# Designing a minibinder for uroporphyrinogen-III C-methyltransferase

The target is uroporphyrinogen-III C-methyltransferase from Prolixibacteraceae.

Target sequence: MQNNHLISIVGAGPGDPELLTIRALRRIEEANVILYDALHGDEILELAAPVCRKIYAGKHYQDGQHQTERQDNIHRQLKEFALAGNKVVRLKAGDPFIFGRGAEELEFCLSEGLQVEVVPGITAGLAAATCFHIPVTLRGVNSMALFYTGHKRDGGFDDIEVVASVLNTHAPVMVYMGLKSLAYLSDELRNRGVSPEIPLQIVSRVGHPDQQIFTTNLGEVAEFLTRNDPPMPSMIILGSHARKLG

Starting binder: RSNFSNMSEEEREEYFEEVKEILEDMYDYYKAKLEDEDVDDAVFFEAEEELEFAYGRVDKADKSGKLSPEQADELEDMLDDFEDLIDEHSQ

Co-folded model of the target and the binder:
Amino acid sequence: MQNNHLISIVGAGPGDPELLTIRALRRIEEANVILYDALHGDEILELAAPVCRKIYAGKHYQDGQHQTERQDNIHRQLKEFALAGNKVVRLKAGDPFIFGRGAEELEFCLSEGLQVEVVPGITAGLAAATCFHIPVTLRGVNSMALFYTGHKRDGGFDDIEVVASVLNTHAPVMVYMGLKSLAYLSDELRNRGVSPEIPLQIVSRVGHPDQQIFTTNLGEVAEFLTRNDPPMPSMIILGSHARKLG
Amino acid sequence: RSNFSNMSEEEREEYFEEVKEILEDMYDYYKAKLEDEDVDDAVFFEAEEELEFAYGRVDKADKSGKLSPEQADELEDMLDDFEDLIDEHSQ
């Protein structure tokens, strides 16, 4: 084991370099190698030193180009660069532990005896709320908030009864990756007694220059989507007090 | 303030080829994964996230002059193909 390496699994936030943590910035500036698997904005990658290698981690090996799992390739490259003595940044959107594979990558590094840390980042749900002045909690109104993936599986949405119950306590739900299924999600929630009047915000492309917000409610969102095509990705924020202030 | 507007033609071409290669690898990878009848639903979420970041990067590169109009159009066509691939296999 080479003791002079470090793998930093870094949350890059929603895309705006000003929303990096100081620690994320320092690790990016110190890195010999940055491995990334999404096309992050050039501004974040350009914060690295000129000599830093910036490698798209999802490329297949030439000898295994047909069948290599993308995640296995990322794990292999993390190990190879670390064992070569590099300071490696594994750059991930948002926060590594919110609906991403950061935990899987951490577990791999630990199982291989590699020196690894995880650096928090601003997850898209919080960035969307804050950047558009939507409070997640209000004093005297709610004591919790829910992060939820809006992914529809066979048989519907996982834990939908819990989601409906949370909304009925006036707590907001931040729905990740739910835009394509949003009309169906709204129907399922309404069928479970969630008020059609509950505010619904669609925040598109947070952390990018063309970020924007669309305001509707649970009862009208299906019709809204027939007239509007919010760009992906969108964060959906539902809640009786999830409204833009000012 | 971005320094991208001062890139040489050779630097612009190298940037374009790097992004193009990444988009080709992404497309080939997800095409294979999404055509598998046993595909994990998480693969669709990953593909959508990568598509979003790729559109954003291409748009910024176009507006800052890191890509010629022809190069930007080519990459956007590739991204449109990737979006169609995802849509074809979703739901």

Every structure and outcome here is a model's prediction, plausible but untested by experiment.

## Asp41Gln and Phe53His

In the binder's second helix, Asp41 grazes target His151 and Arg153, while Phe53 rests against target Ala38, Leu39 and Ala93. What happens with glutamine and histidine in their places?

Result: The mutant underperforms in silico, and the starting design remains the baseline. The model cannot place it reliably. Histidine may be too polar for that patch, though either mutation could be responsible.

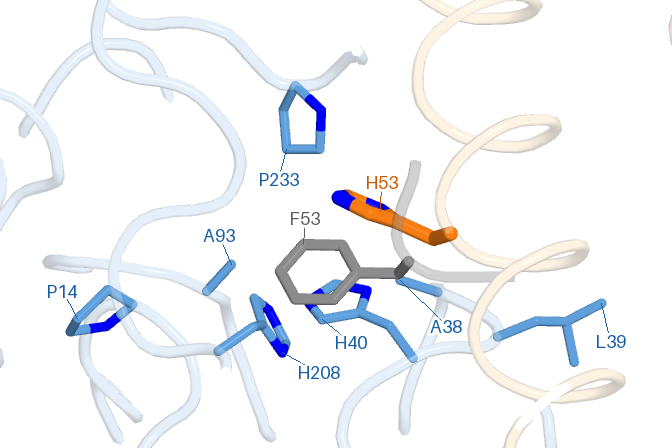
Phe53His with target Ala38, Leu39 and Ala93; close-ups show old side chains in gray, new ones in orange and target residues in blue. Here and below, any dashes link polar atoms that lie close in one sampled model; the text follows the consensus of the predictions, so the two can differ.

## Phe44Leu, Glu50Asp and Lys60Gln

On the same helix, Phe44 has no lasting contact, and Lys60 pairs with target Glu43. Glu50 bonds to target Tyr56 and Arg70 but sits near the target's negative Asp37. How do these three mutations fare together?

Result: Computed binding goes up, making this the baseline. Asp50 forms a salt bridge with target Lys59, Gln60 hydrogen-bonds to target Arg205, and Leu44 remains unengaged. Relief of the repulsion from Asp37 may contribute.

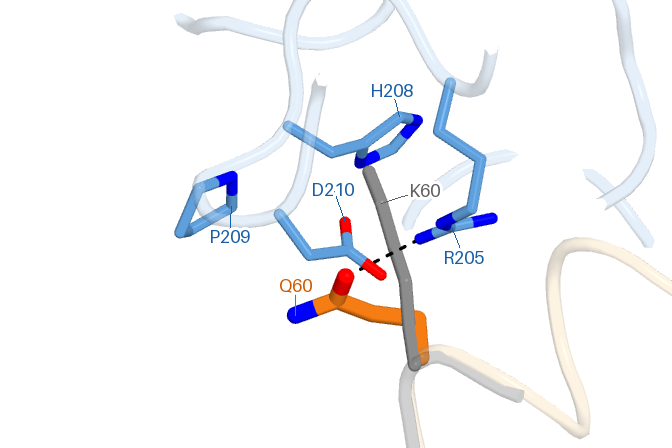
Lys60Gln near target Arg205 and Asp210, with the old binder overlaid on the new pose.

## Lys63Glu

Lys63, late in the second helix, forms a salt bridge with target Asp210. What does reversing its charge do?

Result: The mutation is predicted to be harmless, and the baseline stays. Glu63 lies against Asp210 despite their like charges. Binder Asp59 moves away from that acid and binder Arg-seeking contacts rearrange: Asp59 loses target Arg205, while binder Lys66 regains target Glu46. These shifts may cancel out.

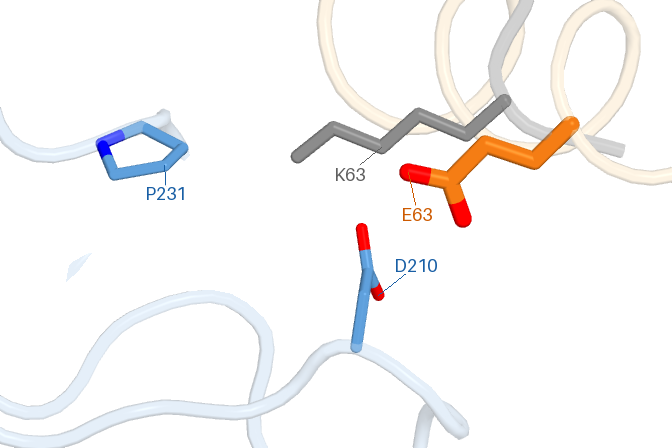
Lys63Glu beside target Asp210 and Pro231.

## Tyr30Asp, Phe45Gln and Phe53Glu

Tyr30, in the first helix, leans on target Lys59. Phe45 contacts target His151 and Met177, and Phe53 contacts target Ala93. What follows when all three become polar, nonaromatic residues?

Result: The predicted loss is large, no dependable pose emerges, and the baseline is kept. Removing three rings probably costs too much nonpolar packing, but their shares cannot be separated.

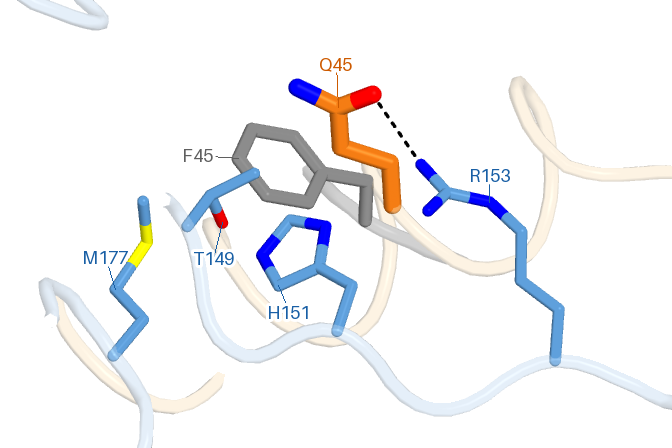
Phe45Gln near target His151 and Met177.

## Ile22Lys, Asp41Tyr, Glu52Ser and Lys66Arg

Ile22, in the first helix, touches target Tyr56. Asp41 sits by target Arg153 and Asp154, Glu52 lies against target Met177 and Met232, and the loop residue Lys66 pairs with target Asp42. Where do these four mutations take the design?

Result: The mutant outperforms the baseline in silico and replaces it, in a shifted pose. Tyr41 packs against target Thr149, His151 and Met177, and Ser52 meets target Pro233. Lys22 lies along target Leu39 and Tyr56, while Arg66 pairs with target Asp42 and Glu46. Trading a repelled acid for a ring at 41 is one plausible contributor.

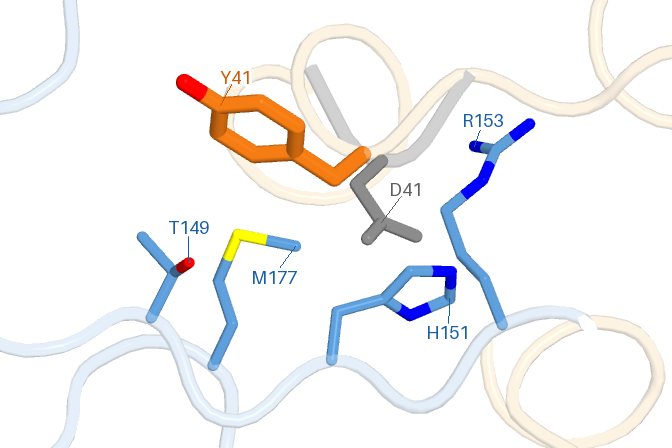
Asp41Tyr among target Thr149, His151 and Met177, with the old binder overlaid on the new pose.

## Leu23Ile and Asp59Gln

Leu23, in the first helix, brushes target Leu39. Asp59, in the second, lies near target Asp210. What comes of an isomer at one position and an amide at the other?

Result: A predicted gain makes this the baseline. Ile23 still only brushes Leu39, whereas Gln59 hydrogen-bonds to Asp210. Turning repulsion into a bond seems the likelier explanation.

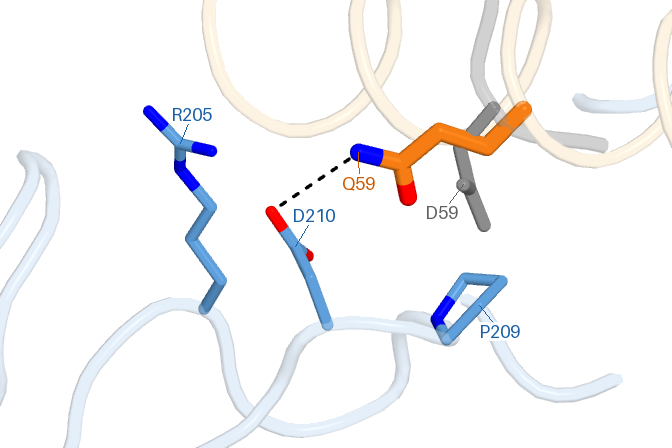
Asp59Gln near target Arg205, Pro209 and Asp210.

## Lys33Tyr

Lys33, in the first helix, rests on target Gln67. Does a ring change anything here?

Result: Computed binding holds level, so lysine stays. Tyr33 touches the same glutamine, and binder Tyr29 gains a hydrogen bond to it. The ring apparently offers little that lysine does not.

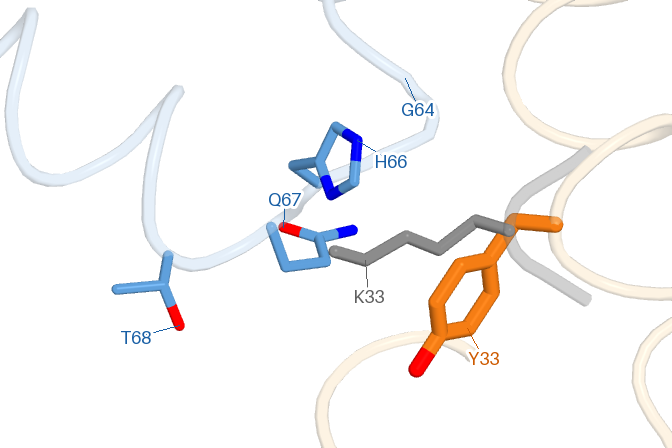
Lys33Tyr beside target His66 and Gln67.

## Gln60Arg

Gln60 now hydrogen-bonds to target Glu43 and the backbone of target Asp42 and Glu43. How does a longer, positive side chain compare?

Result: Arginine is predicted to be helpful and joins the baseline. It packs against target Glu43 and Pro209 and hydrogen-bonds to target His208 and the Gly207 backbone. With lysine already replaced here, reach and multiple hydrogen-bond donors may matter more than charge alone.

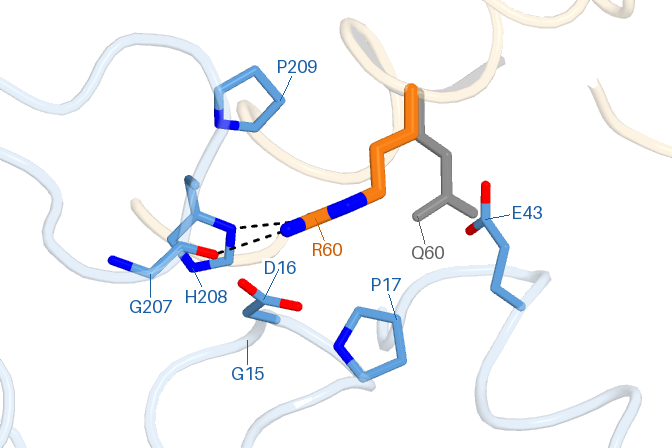
Gln60Arg among target Glu43, Gly207, His208 and Pro209.

## Asp50Arg, Phe53Leu and Glu83Ser

Asp50 pairs with target Lys59. Phe53 now fills a pocket including target Pro14, Gly15, Leu39, His40, Ala93 and His208. Glu83, in the third helix, bonds to target Arg205 and the Met232 backbone. What is the net effect of replacing them?

Result: The mutant is about as likely to bind, by the model, and is not adopted. Arg50 pairs with target Asp37, though near the target's positive Arg70. Leu53 retains only His40 and Ala93, and Ser83 hardly reaches Met232. New bonds, including binder Glu21 to target Lys59, may offset the losses.

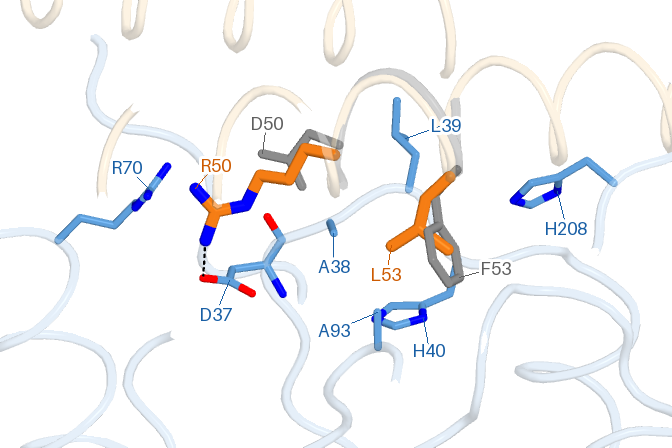
Phe53Leu and Asp50Arg with target Asp37, His40, Arg70 and Ala93.

## Met26Leu, Phe53Trp and Gln91Arg

Met26, in the first helix, skims target Leu39 and Lys59. Phe53 occupies its pocket, and the terminal Gln91 bonds through its backbone to target Ser181. How does the design respond to this trio?

Result: Computed binding goes down, leaving the baseline in place. Leu26 packs more closely, but Arg91 loses its contact. Trp53 reaches target Ala12 and Ile44 while giving up target Ala38 and Leu39. The larger ring may fit less well, although it is not tested alone.

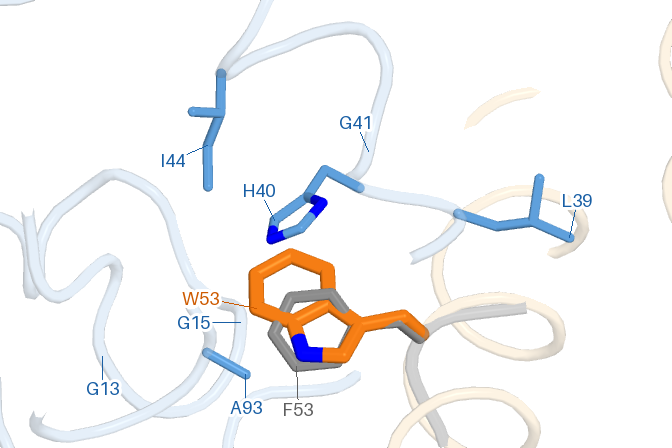
Phe53Trp among target Gly15, His40, Ile44 and Ala93.

## Tyr15Phe, Lys22Ala and Arg57Glu

Tyr15, in the first helix, hydrogen-bonds to target Asp42, and Arg57, in the second, forms a salt bridge with it. Lys22 covers target Leu39 and Tyr56. What do these substitutions bring?

Result: The mutant is far less likely to bind, by the model, and is dropped. Phe15 disengages, Ala22 scarcely touches Leu39, and Glu57 faces Asp42 with a like charge. That acid loses two partners and gains a repelling neighbor, probably explaining much of the loss.

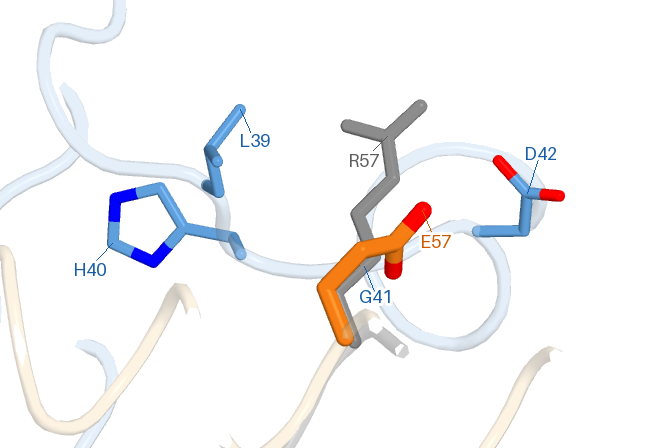
Arg57Glu near target Leu39 and Asp42.

## Asp25Ile, Lys33Glu and Phe45Tyr

In the first helix, Asp25 grazes target Lys59, His60 and Tyr61, and Lys33 now lacks a stable partner. Phe45 sits against target Phe99, Gly100 and Met177. How does this combination compare?

Result: It outperforms in silico and becomes the baseline. Ile25 packs against Lys59 and His60. Glu33 contacts target His66 and hydrogen-bonds to the target's Gln67 backbone. Tyr45 keeps the ring's contacts and adds target Tyr176. All three gain contacts, so the benefit may be shared.

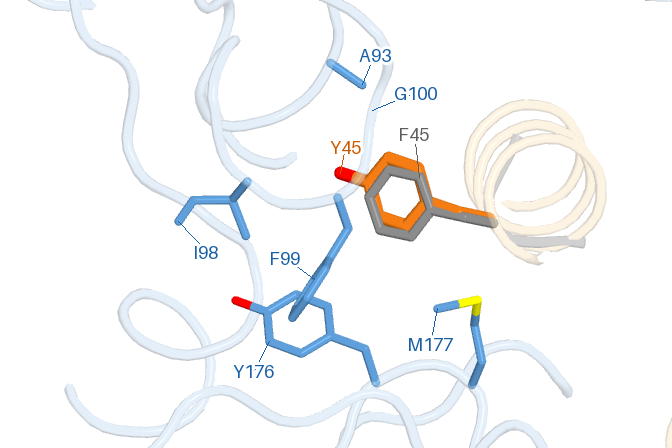
Phe45Tyr among target Phe99, Gly100, Tyr176 and Met177.

## Leu44Asn and Gln59Arg

Leu44 now packs against target His151 and Met177, while Gln59 touches target Pro209 and hydrogen-bonds to target Asp210. What happens with asparagine and arginine?

Result: The pair is predicted to be very harmful and is discarded. Arg59 forms a salt bridge with Asp210 but approaches the target's positive Arg205. Asn44 loses Met177, and binder Tyr41 loses target Phe99. Repulsion, weaker packing or both could outweigh the new bridge.

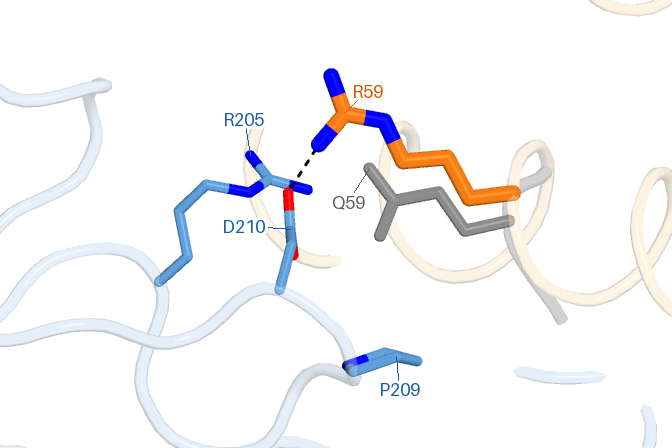
Gln59Arg near target Arg205, Pro209 and Asp210.

## Ile25Met, Glu48Leu, Asp50Pro and Glu83Asp

Ile25 contacts target Lys59 and His60, and Glu48, in the second helix, contacts target Met177 and Pro233. Asp50 and Glu83 pair with target Lys59 and Arg205, respectively. What does changing all four do?

Result: Computed binding falls sharply, and the baseline stands. The pose shifts, Met25 meets target Tyr56, Leu48 and Pro50 make only glancing contacts, and Asp83 disengages. Since an earlier mutant tolerates losing both acids, a leading suspect is proline, which lacks the backbone hydrogen a helix needs.

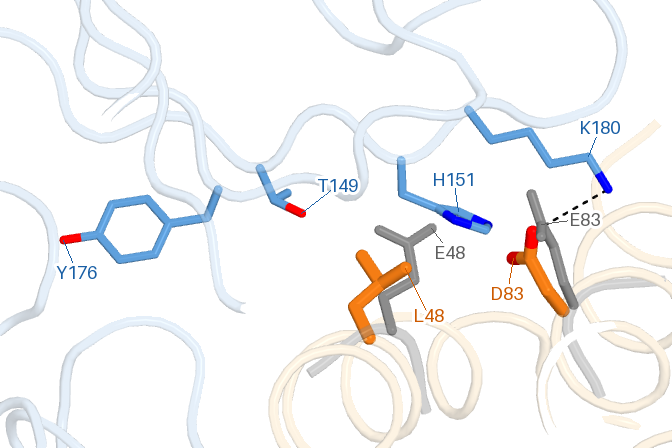
Glu48Leu and Glu83Asp with target Tyr176 and Lys180, the old binder overlaid on the new pose.

## Glu48His

Glu48 lies against target Met177 and Pro233. What does histidine do there on its own?

Result: There is no clear predicted gain or loss, so glutamate stays. His48 keeps both contacts and adds target Met232, suggesting that this position does not require a negative charge.

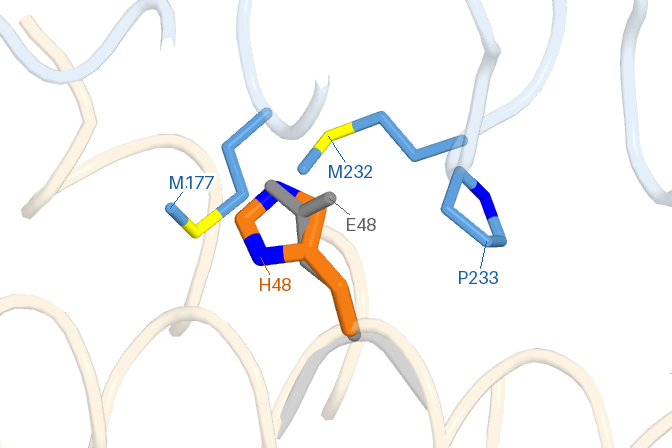
Glu48His beside target Met177, Met232 and Pro233.

## What the predictions favor

The best design is the baseline reached with Asp25Ile, Lys33Glu and Phe45Tyr. It far outperforms the start in silico, with a confidently modelled interface.

Final binder: RSNFSNMSEEEREEYFEEVKEKIEIMYDYYKAELEDEDVDYAVLYEAEEDLSFAYGRVQRADKSGRLSPEQADELEDMLDDFEDLIDEHSQ

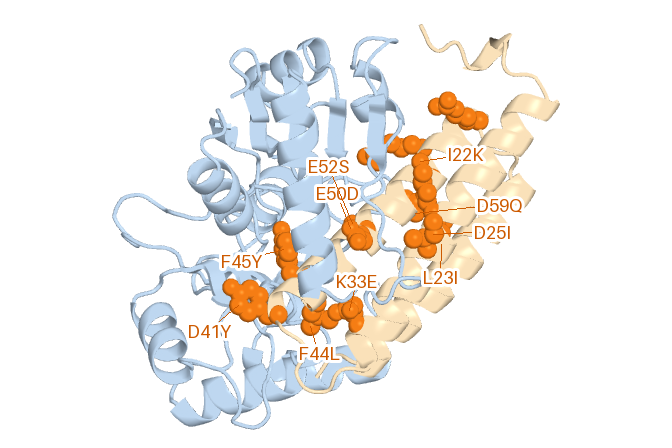
The final complex, with the target pale blue, the binder pale orange and side chains that differ from the start as orange spheres.

The predictions favor a second helix that presents Tyr41, Leu44 and Tyr45 to the target surface around Phe99, His151 and Met177, and Phe53 to the pocket by target Leu39 and Ala93. Leucine is tolerated at 53 in one combination, whereas mutants with histidine, glutamate or tryptophan there underperform. On the first helix, Ile25 and Glu33 accompany a predicted gain along target residues 59 to 67.

Around this packing, the model favors binder Tyr15, Arg57 and Arg66 facing target Asp42, and a neutral Gln59 near target Arg205 and Asp210. Binder Arg60, reaching target Gly207 and His208, is the one predicted gain traced to a single mutation. Binder positions 48 and 63 appear more forgiving.

Although they come from combined mutations, the predicted losses argue against stripping the binder's aromatic rings, placing an acid at 57, pairing a polar 44 with a positive 59, or putting proline in the second helix.